The starting design was a nanobody (VHH) of 126 residues, modelled against a TfoX N-terminal domain-containing protein from a Gammaproteobacteria bacterium.

Target sequence: MTISPGHEQFVEYVVDLSQVIGPVYSKRMFGGHGIFLEGVMFGLVFNSTLYFKVDSDSRERYVSRGLDPFSYERKGKTTNLNYYQAPEEVLDDLNHERLE

Starting design: QVQLQESGGGLVQAGGSLTLSCAVSGLTSNDYILGWFRQAPGKEREFVAAIVWSDGTTYYTDSVKGRFTISRDNAKNTVFLQMNSLKPEDTAVYYCAAMSEWLTALRIRAPAYLYWGQGTQVTVSS

Backbone model:
């Protein structure tokens, strides 16, 4: 299944691909959708772009790949959610696992 | 594709040591986390330790910190779990598993690991 451009279609694509790692679901938030497994938000889709949650150890791996951070502004205040653009190969890897 | 095979399990007395090995094949890139999980009878699989294949960063569950050491030998495509000061509570089937390093937030969640070995039994007698 191939998802065309468009935020809602991309969210459905991400959730569908992610079923290989369990009952992943989405919730509207931050002007986009949070992506969850077992109550843990590990992804965020905003403006048809997927971001993954990082920590202090993993952030550097994203930065070295040139992946951009997500930021959210509300009432003039920027909130850093510690999410970075997901590399495309992760979606490809999940798709290969789903098709097997 | 990715295939994992554990070895090194066995029977050991409390306070003893054991080293588990996980032979890894079929990796097409370096962007994996390799982990050890364990499952005691009647319990769910639980996270023990993980190592980021590319840079060697390690993670441990609290109950094994200071006693267990995860390491890797990239030249031999092998991950190790050195278990010291073993307790009867460590008795379980130990599984080697792999996941994407880009999903680090899920590293303690067994479903996030897409590839699994068949397991090796560790029994710690009191």
């Amino acid at each position: 299944m191939t998802i065309s451009p468009g935020h809602e279609q991309f969210v459905e694509y991400v959730v569908d691909l992610s079923q290989v790692i369990g009952p992943v679901y989405s919730k509207r938030m931050f002007g986009g959708h949070g992506i969850f497994l077992e109550g843990v938000m590990f992804g965020l889709v905003f403006n048809s772009t997927l971001y993954f949650k990082v920590d202090s150890d993993s952030r550097e791996r994203y930065v070295s790949r040139g992946l951009d951070p997500f930021s959210y502004e509300r009432k003039g205040k920027t909130t850093n959610l510690n999410y970075y653009q997901a590399p495309e190969e992760v979606l490809d890897d999940l798709n290969h696992e789903r098709l097997e | 594709q990715v295939q994992l095979q554990e070895s090194g399990g066995g029977l050991v007395q409390a306070g003893g040591s054991l080293t588990l090995s996980c032979a890894v094949s079929g990796l097409t890139s370096n962007d994996y986390i390799l982990g050890w999980f364990r499952q005691a009878p009647g319990k769910e699989r639980e996270f023990v330790a993980a190592i980021v294949w590319s840079d060697g960063t390690t993670y441990y569950t609290d109950s094994v910190k200071g006693r267990f050491t995860i390491s890797r030998d990239n030249a031999k495509n092998t991950v190790f779990l050195q278990m010291n000061s073993l307790k009867p509570e460590d008795t379980a089937v130990y599984y080697c598993a792999a996941m994407s390093e880009w999903l680090t937030a899920l590293r303690i969640r067994a479903p996030a690991y897409l590839y699994w070995g068949q397991g090796t039994q560790v029994t710690v007698s009191s």

Residues are numbered sequentially along each chain, not by an antibody scheme. CDR3 supplied most of the interface. Its W102 lay among the target's F52, R61, Y62, R65, P87 and V90, while L103 and L106 covered hydrophobic strand residues and L114 met V20 and I21. The binder's D55, in CDR2, and E101 both formed salt bridges to the target's helical R61.

All structures and binding effects here came from computation rather than measurement. Each round mutated the template, meaning the best design so far, and was compared with it.

## Round 1: D55F

The D55F variant was predicted to bind about as well as the template. The binder's salt bridge to target R61 gave way to a ring resting against that arginine, and binder D31 picked up a bridge to R61. These contacts may have compensated for the loss. The mutation was not kept.

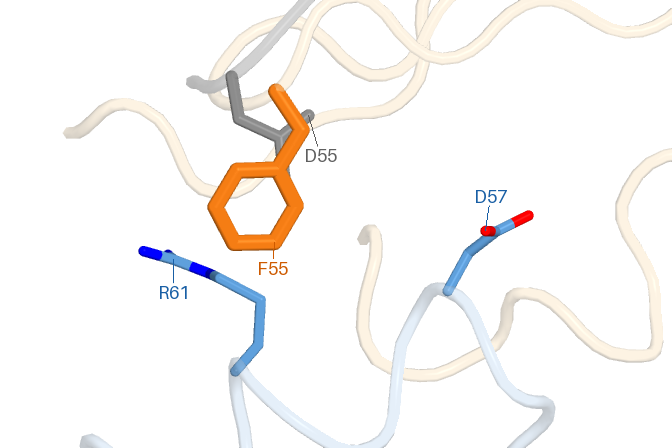
Binder mutation D55F near target D57 and R61, with the old side chain gray, the new one orange and target residues blue. These views use one predicted model apiece and draw its polar contacts as dashes; some don't hold up in repeat predictions, and the text doesn't count them.

## Round 2: A112W

In the model, A112W severely impaired recognition of the target and was discarded. The CDR3 alanine had only grazed target I21, whereas tryptophan reached I21, L37 and E38. Meanwhile, CDR2 lost its contacts with target R61 and D57, suggesting that the bulky indole was accommodated only by shifting the binder.

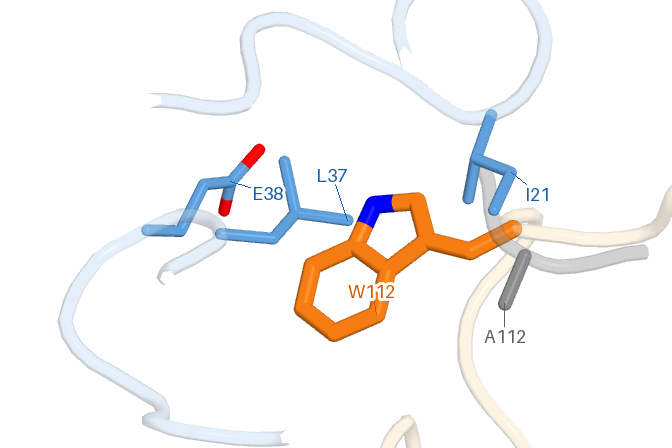
A112W with target I21, L37 and E38.

## Round 3: V52T

With V52T, computed affinity was on par with the template, which stayed unchanged. The CDR2 valine had leaned against target R61, and the similarly shaped threonine hydrogen-bonded to it instead. Arginine offers both an aliphatic stem and a polar tip, so either contact may serve.

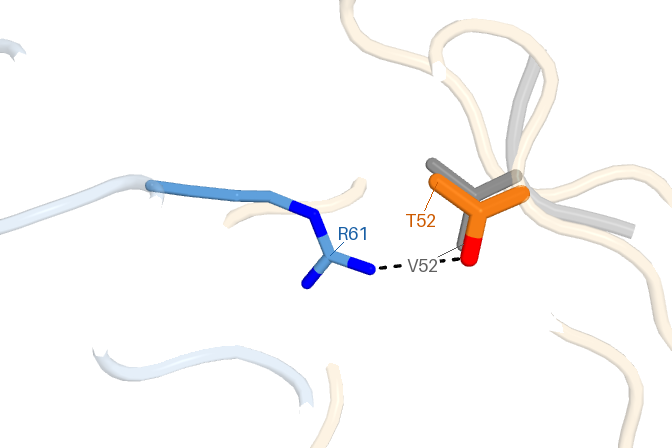
V52T with target R61.

## Round 4: W102F/Y115R

W102F/Y115R left predicted affinity essentially unchanged and was not adopted. Phenylalanine retained most of the tryptophan's neighbours and the backbone hydrogen bond to target Y62, though it lost R61. At binder position 115, a salt bridge replaced the hydrogen bond to target E97. The smaller ring seemed tolerable, although opposing effects of the two mutations could have cancelled.

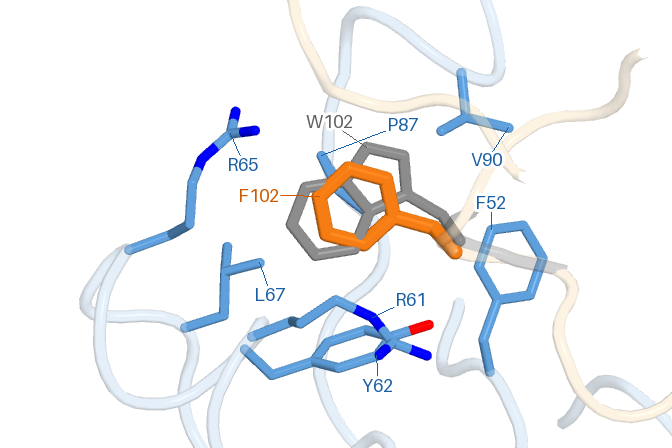
W102F with target F52, R61, Y62, R65, L67, P87 and V90.

## Round 5: A112F

A112F was modelled as binding more tightly and became the template. Where alanine had scarcely reached target I21, phenylalanine settled against L37, V40 and F42, a hydrophobic patch on the target's strands. Binder L103 and L106 ceded some contact with that patch. The phenyl ring probably filled a space that alanine left empty and that tryptophan, which missed V40 and F42, fitted poorly.

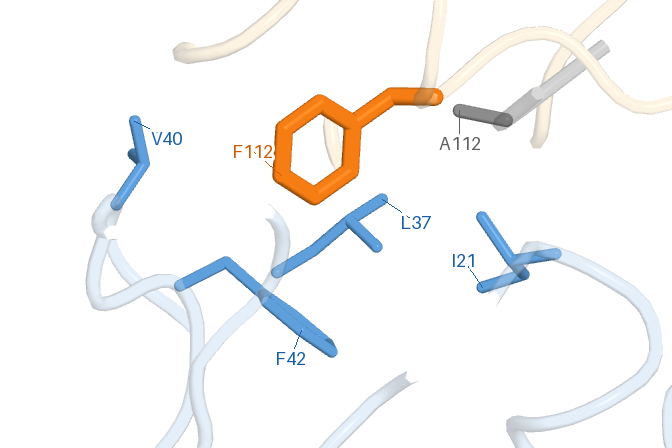
A112F with target I21, L37, V40 and F42.

## Round 6: Y32F/Y59M

Once Y32F/Y59M was introduced, expected affinity stayed about the same, and the pair was not retained. In CDR1, removing the hydroxyl ended a hydrogen bond to target E97. In CDR2, methionine gave up the tyrosine's contact with target D57, which binder T57 now touched. Neither tyrosine contact appeared essential in this combination.

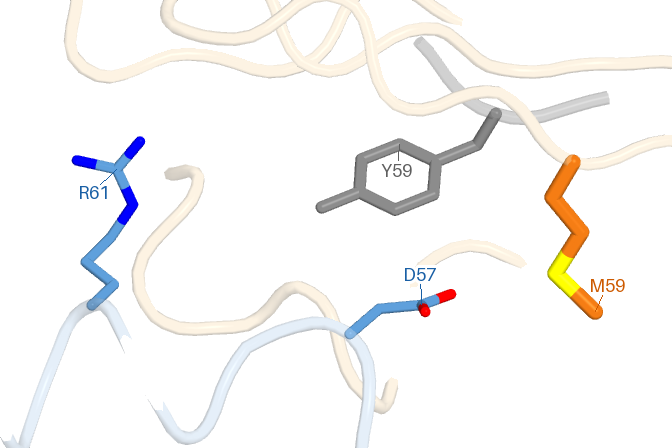
Y59M with target D57 and R61.

## Round 7: V52E

The V52E variant was predicted to bind about equally well and was set aside. Glutamate turned a nonpolar contact with target R61 into a salt bridge, but the bridge from binder D55 disappeared. The arginine had apparently exchanged one acidic partner for another with no net benefit.

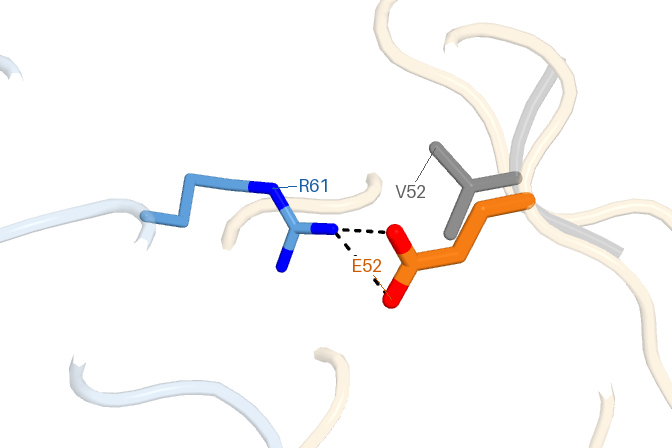
V52E with target R61.

## Round 8: T104D/A105Y

According to the model, T104D/A105Y greatly weakened recognition, so the template stood. Aspartate stayed beside target S58 and added a salt bridge to R61, while binder V52, D55 and E101 all lost their hold on that arginine. Tyrosine met the same target residues as alanine had: K53, V54 and D55. Competition for R61 or crowding by the ring could have been responsible, but neither mutation was tested alone.

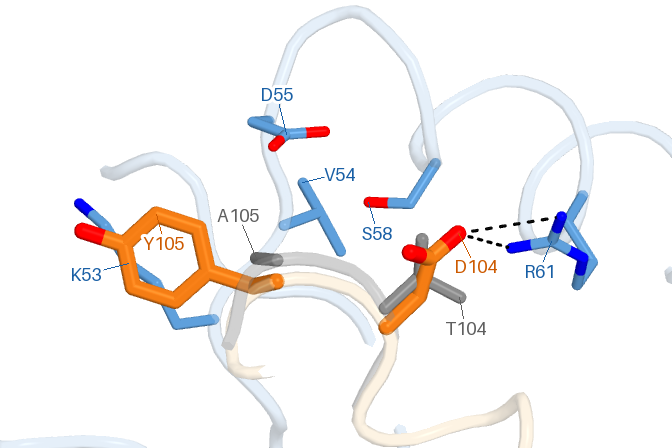
T104D/A105Y with target K53, V54, D55, S58 and R61.

## Round 9: Y59V

Computed affinity declined with Y59V, and the tyrosine was retained. Valine no longer reached target D57, and binder V52 lost R61, although E101 and T104 gained hydrogen bonds to it. The same losses had been tolerated in Y32F/Y59M, so they did not by themselves explain the decline.

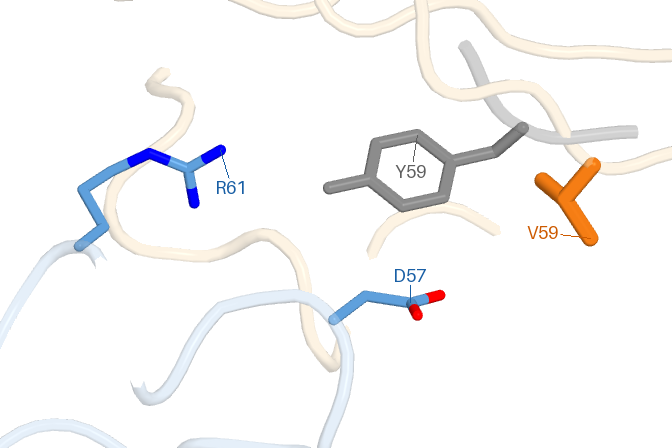
Y59V with target D57 and R61.

## Round 10: F112Y

F112Y lowered predicted affinity sharply and was rejected. The ring still touched target L37 and F42, but its nonpolar contact with V40 was lost as hydrogen bonds formed to the backbone of L37 and V40. Those bonds probably failed to repay the cost of fitting and desolvating a hydroxyl in a snug hydrophobic site.

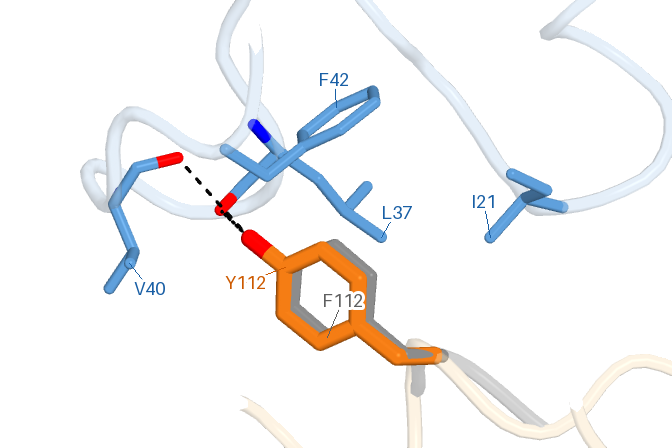
F112Y with target I21, L37, V40 and F42.

## Round 11: D55N/L103I

D55N/L103I was modelled as binding far more loosely and was dropped. The binder's neutral asparagine lost the salt bridge to target R61, and V52 also left that arginine. Isoleucine touched target F52 as leucine had. Because the bridge had been dispensable in earlier rounds, β-branching at position 103 was a plausible cause, but the pair could not establish it.

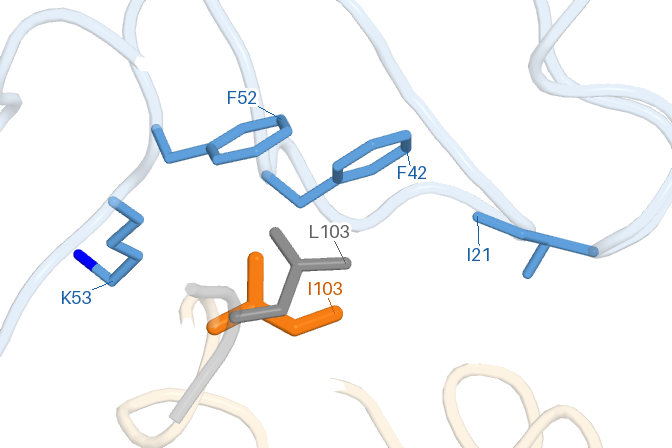
L103I with target I21, F42, F52 and K53.

## Round 12: P111S

With P111S in the sequence, expected affinity was higher, and this variant became the template. The CDR3 proline had pressed against target L37 and E38, whereas serine only brushed these and I21. The contacts did not explain the gain. One possibility is that releasing proline's backbone constraint let neighbouring F112 sit more comfortably.

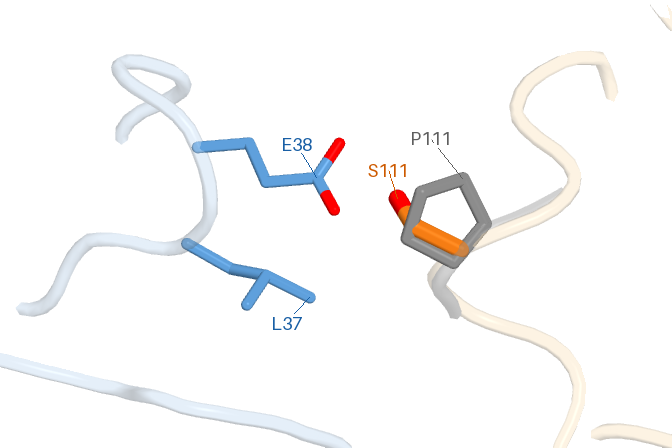
P111S with target L37 and E38.

## Round 13: R109Q

The R109Q variant was predicted to bind much like the template and was not kept. Both CDR3 side chains lay against target V40, and the starting design's salt bridge from R109 to target E38 was already absent. The contact probably relied on methylene groups, which both residues supply, rather than on charge.

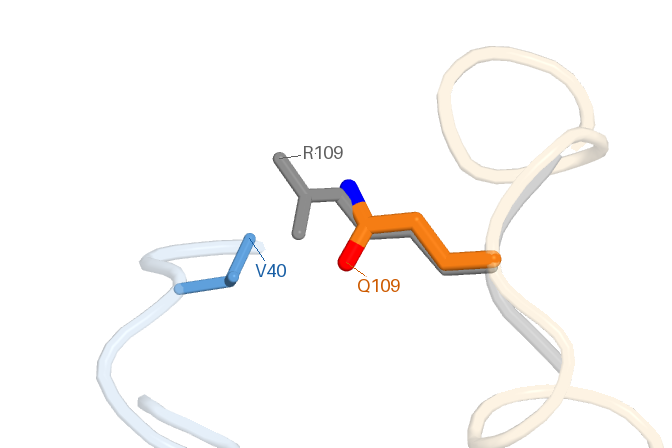
R109Q with target V40.

## Round 14: N30D

In the model, N30D left recognition intact, and the template was unchanged. Neither asparagine nor aspartate at this CDR1 position made a persistent contact with the target, so the added charge presumably had little to act on.

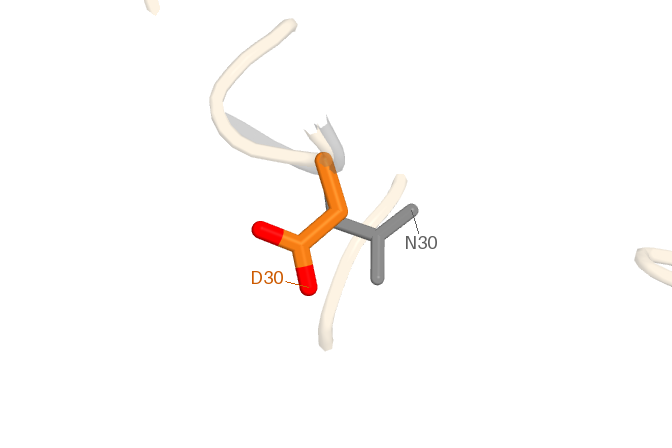
N30D, with no target residue close enough to be drawn.

## Round 15: E101L/L114I

Computed affinity improved with E101L/L114I, which became the template. Leucine replaced the salt bridge to target R61 with nonpolar contact, while binder D55 still paired with the charge. Isoleucine kept target V20 and I21 but withdrew from E97, against which binder Y32 now rested. Better matching of nonpolar surfaces may have helped, though the gain could not be assigned to either mutation.

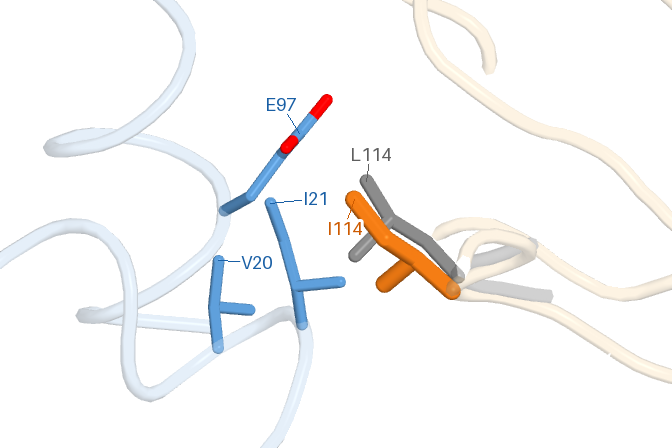
L114I with target V20, I21 and E97.

## Round 16: F112G

F112G cut predicted affinity steeply and was discarded. Without the ring, this position lost target V40 and F42 and only skimmed I21 and L37. Binder A105 and L106 picked up contacts with the patch, but Y32 lost target E97. An unfilled site, perhaps with a more flexible loop, was the likely cause.

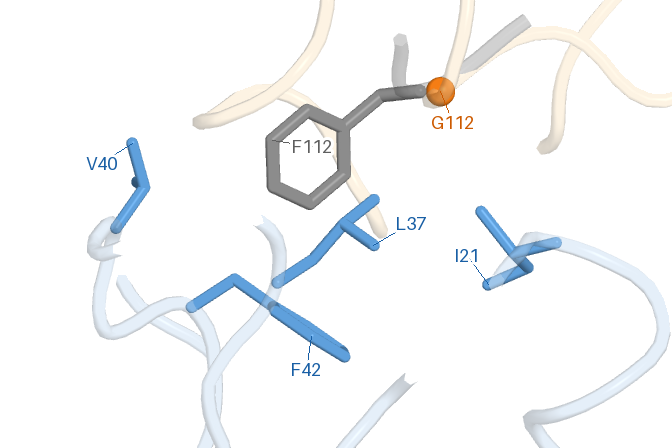
F112G with target I21, L37, V40 and F42.

## The final design and the target's preferences

The best design carried E101L/P111S/A112F/L114I, all in CDR3. It was predicted to bind far better than the starting design, with a confidently modelled interface.

Final design: QVQLQESGGGLVQAGGSLTLSCAVSGLTSNDYILGWFRQAPGKEREFVAAIVWSDGTTYYTDSVKGRFTISRDNAKNTVFLQMNSLKPEDTAVYYCAAMSLWLTALRIRASFYIYWGQGTQVTVSS

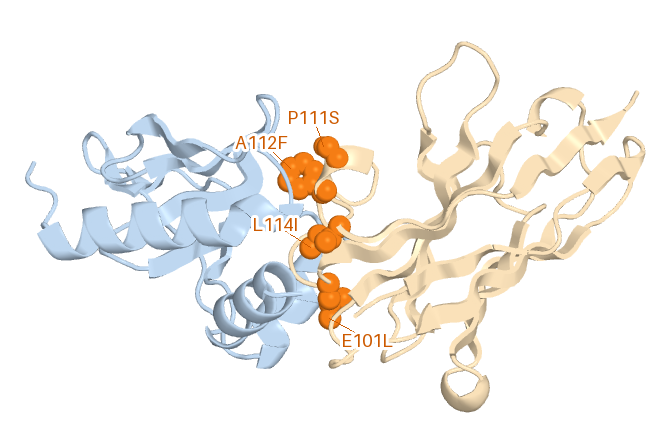
The whole final complex, with the target pale blue, the binder pale orange and side chains that differ from the start as orange spheres.

The predictions favored a largely hydrophobic CDR3 fitted closely to the target. The clearest preference was for phenylalanine at binder position 112, against target L37, V40 and F42. Alanine and glycine appeared too small, tryptophan too bulky and tyrosine's hydroxyl unwelcome. Serine was preferred to proline immediately before it.

The other anchors were an aromatic residue at binder position 102, among target F52, Y62, P87 and V90, leucines at 103 and 106 near F42, and an aliphatic residue at 114 against V20 and I21. Leucine at 101 was favored together with isoleucine at 114. Target R61 accepted both polar and nonpolar neighbours, and new salt bridges to it brought no predicted gain.

Binder positions 30, 52 and 109 tolerated the substitutions tried. Besides changes to F112, the predictions argued against valine at 59 and the combinations T104D/A105Y and D55N/L103I.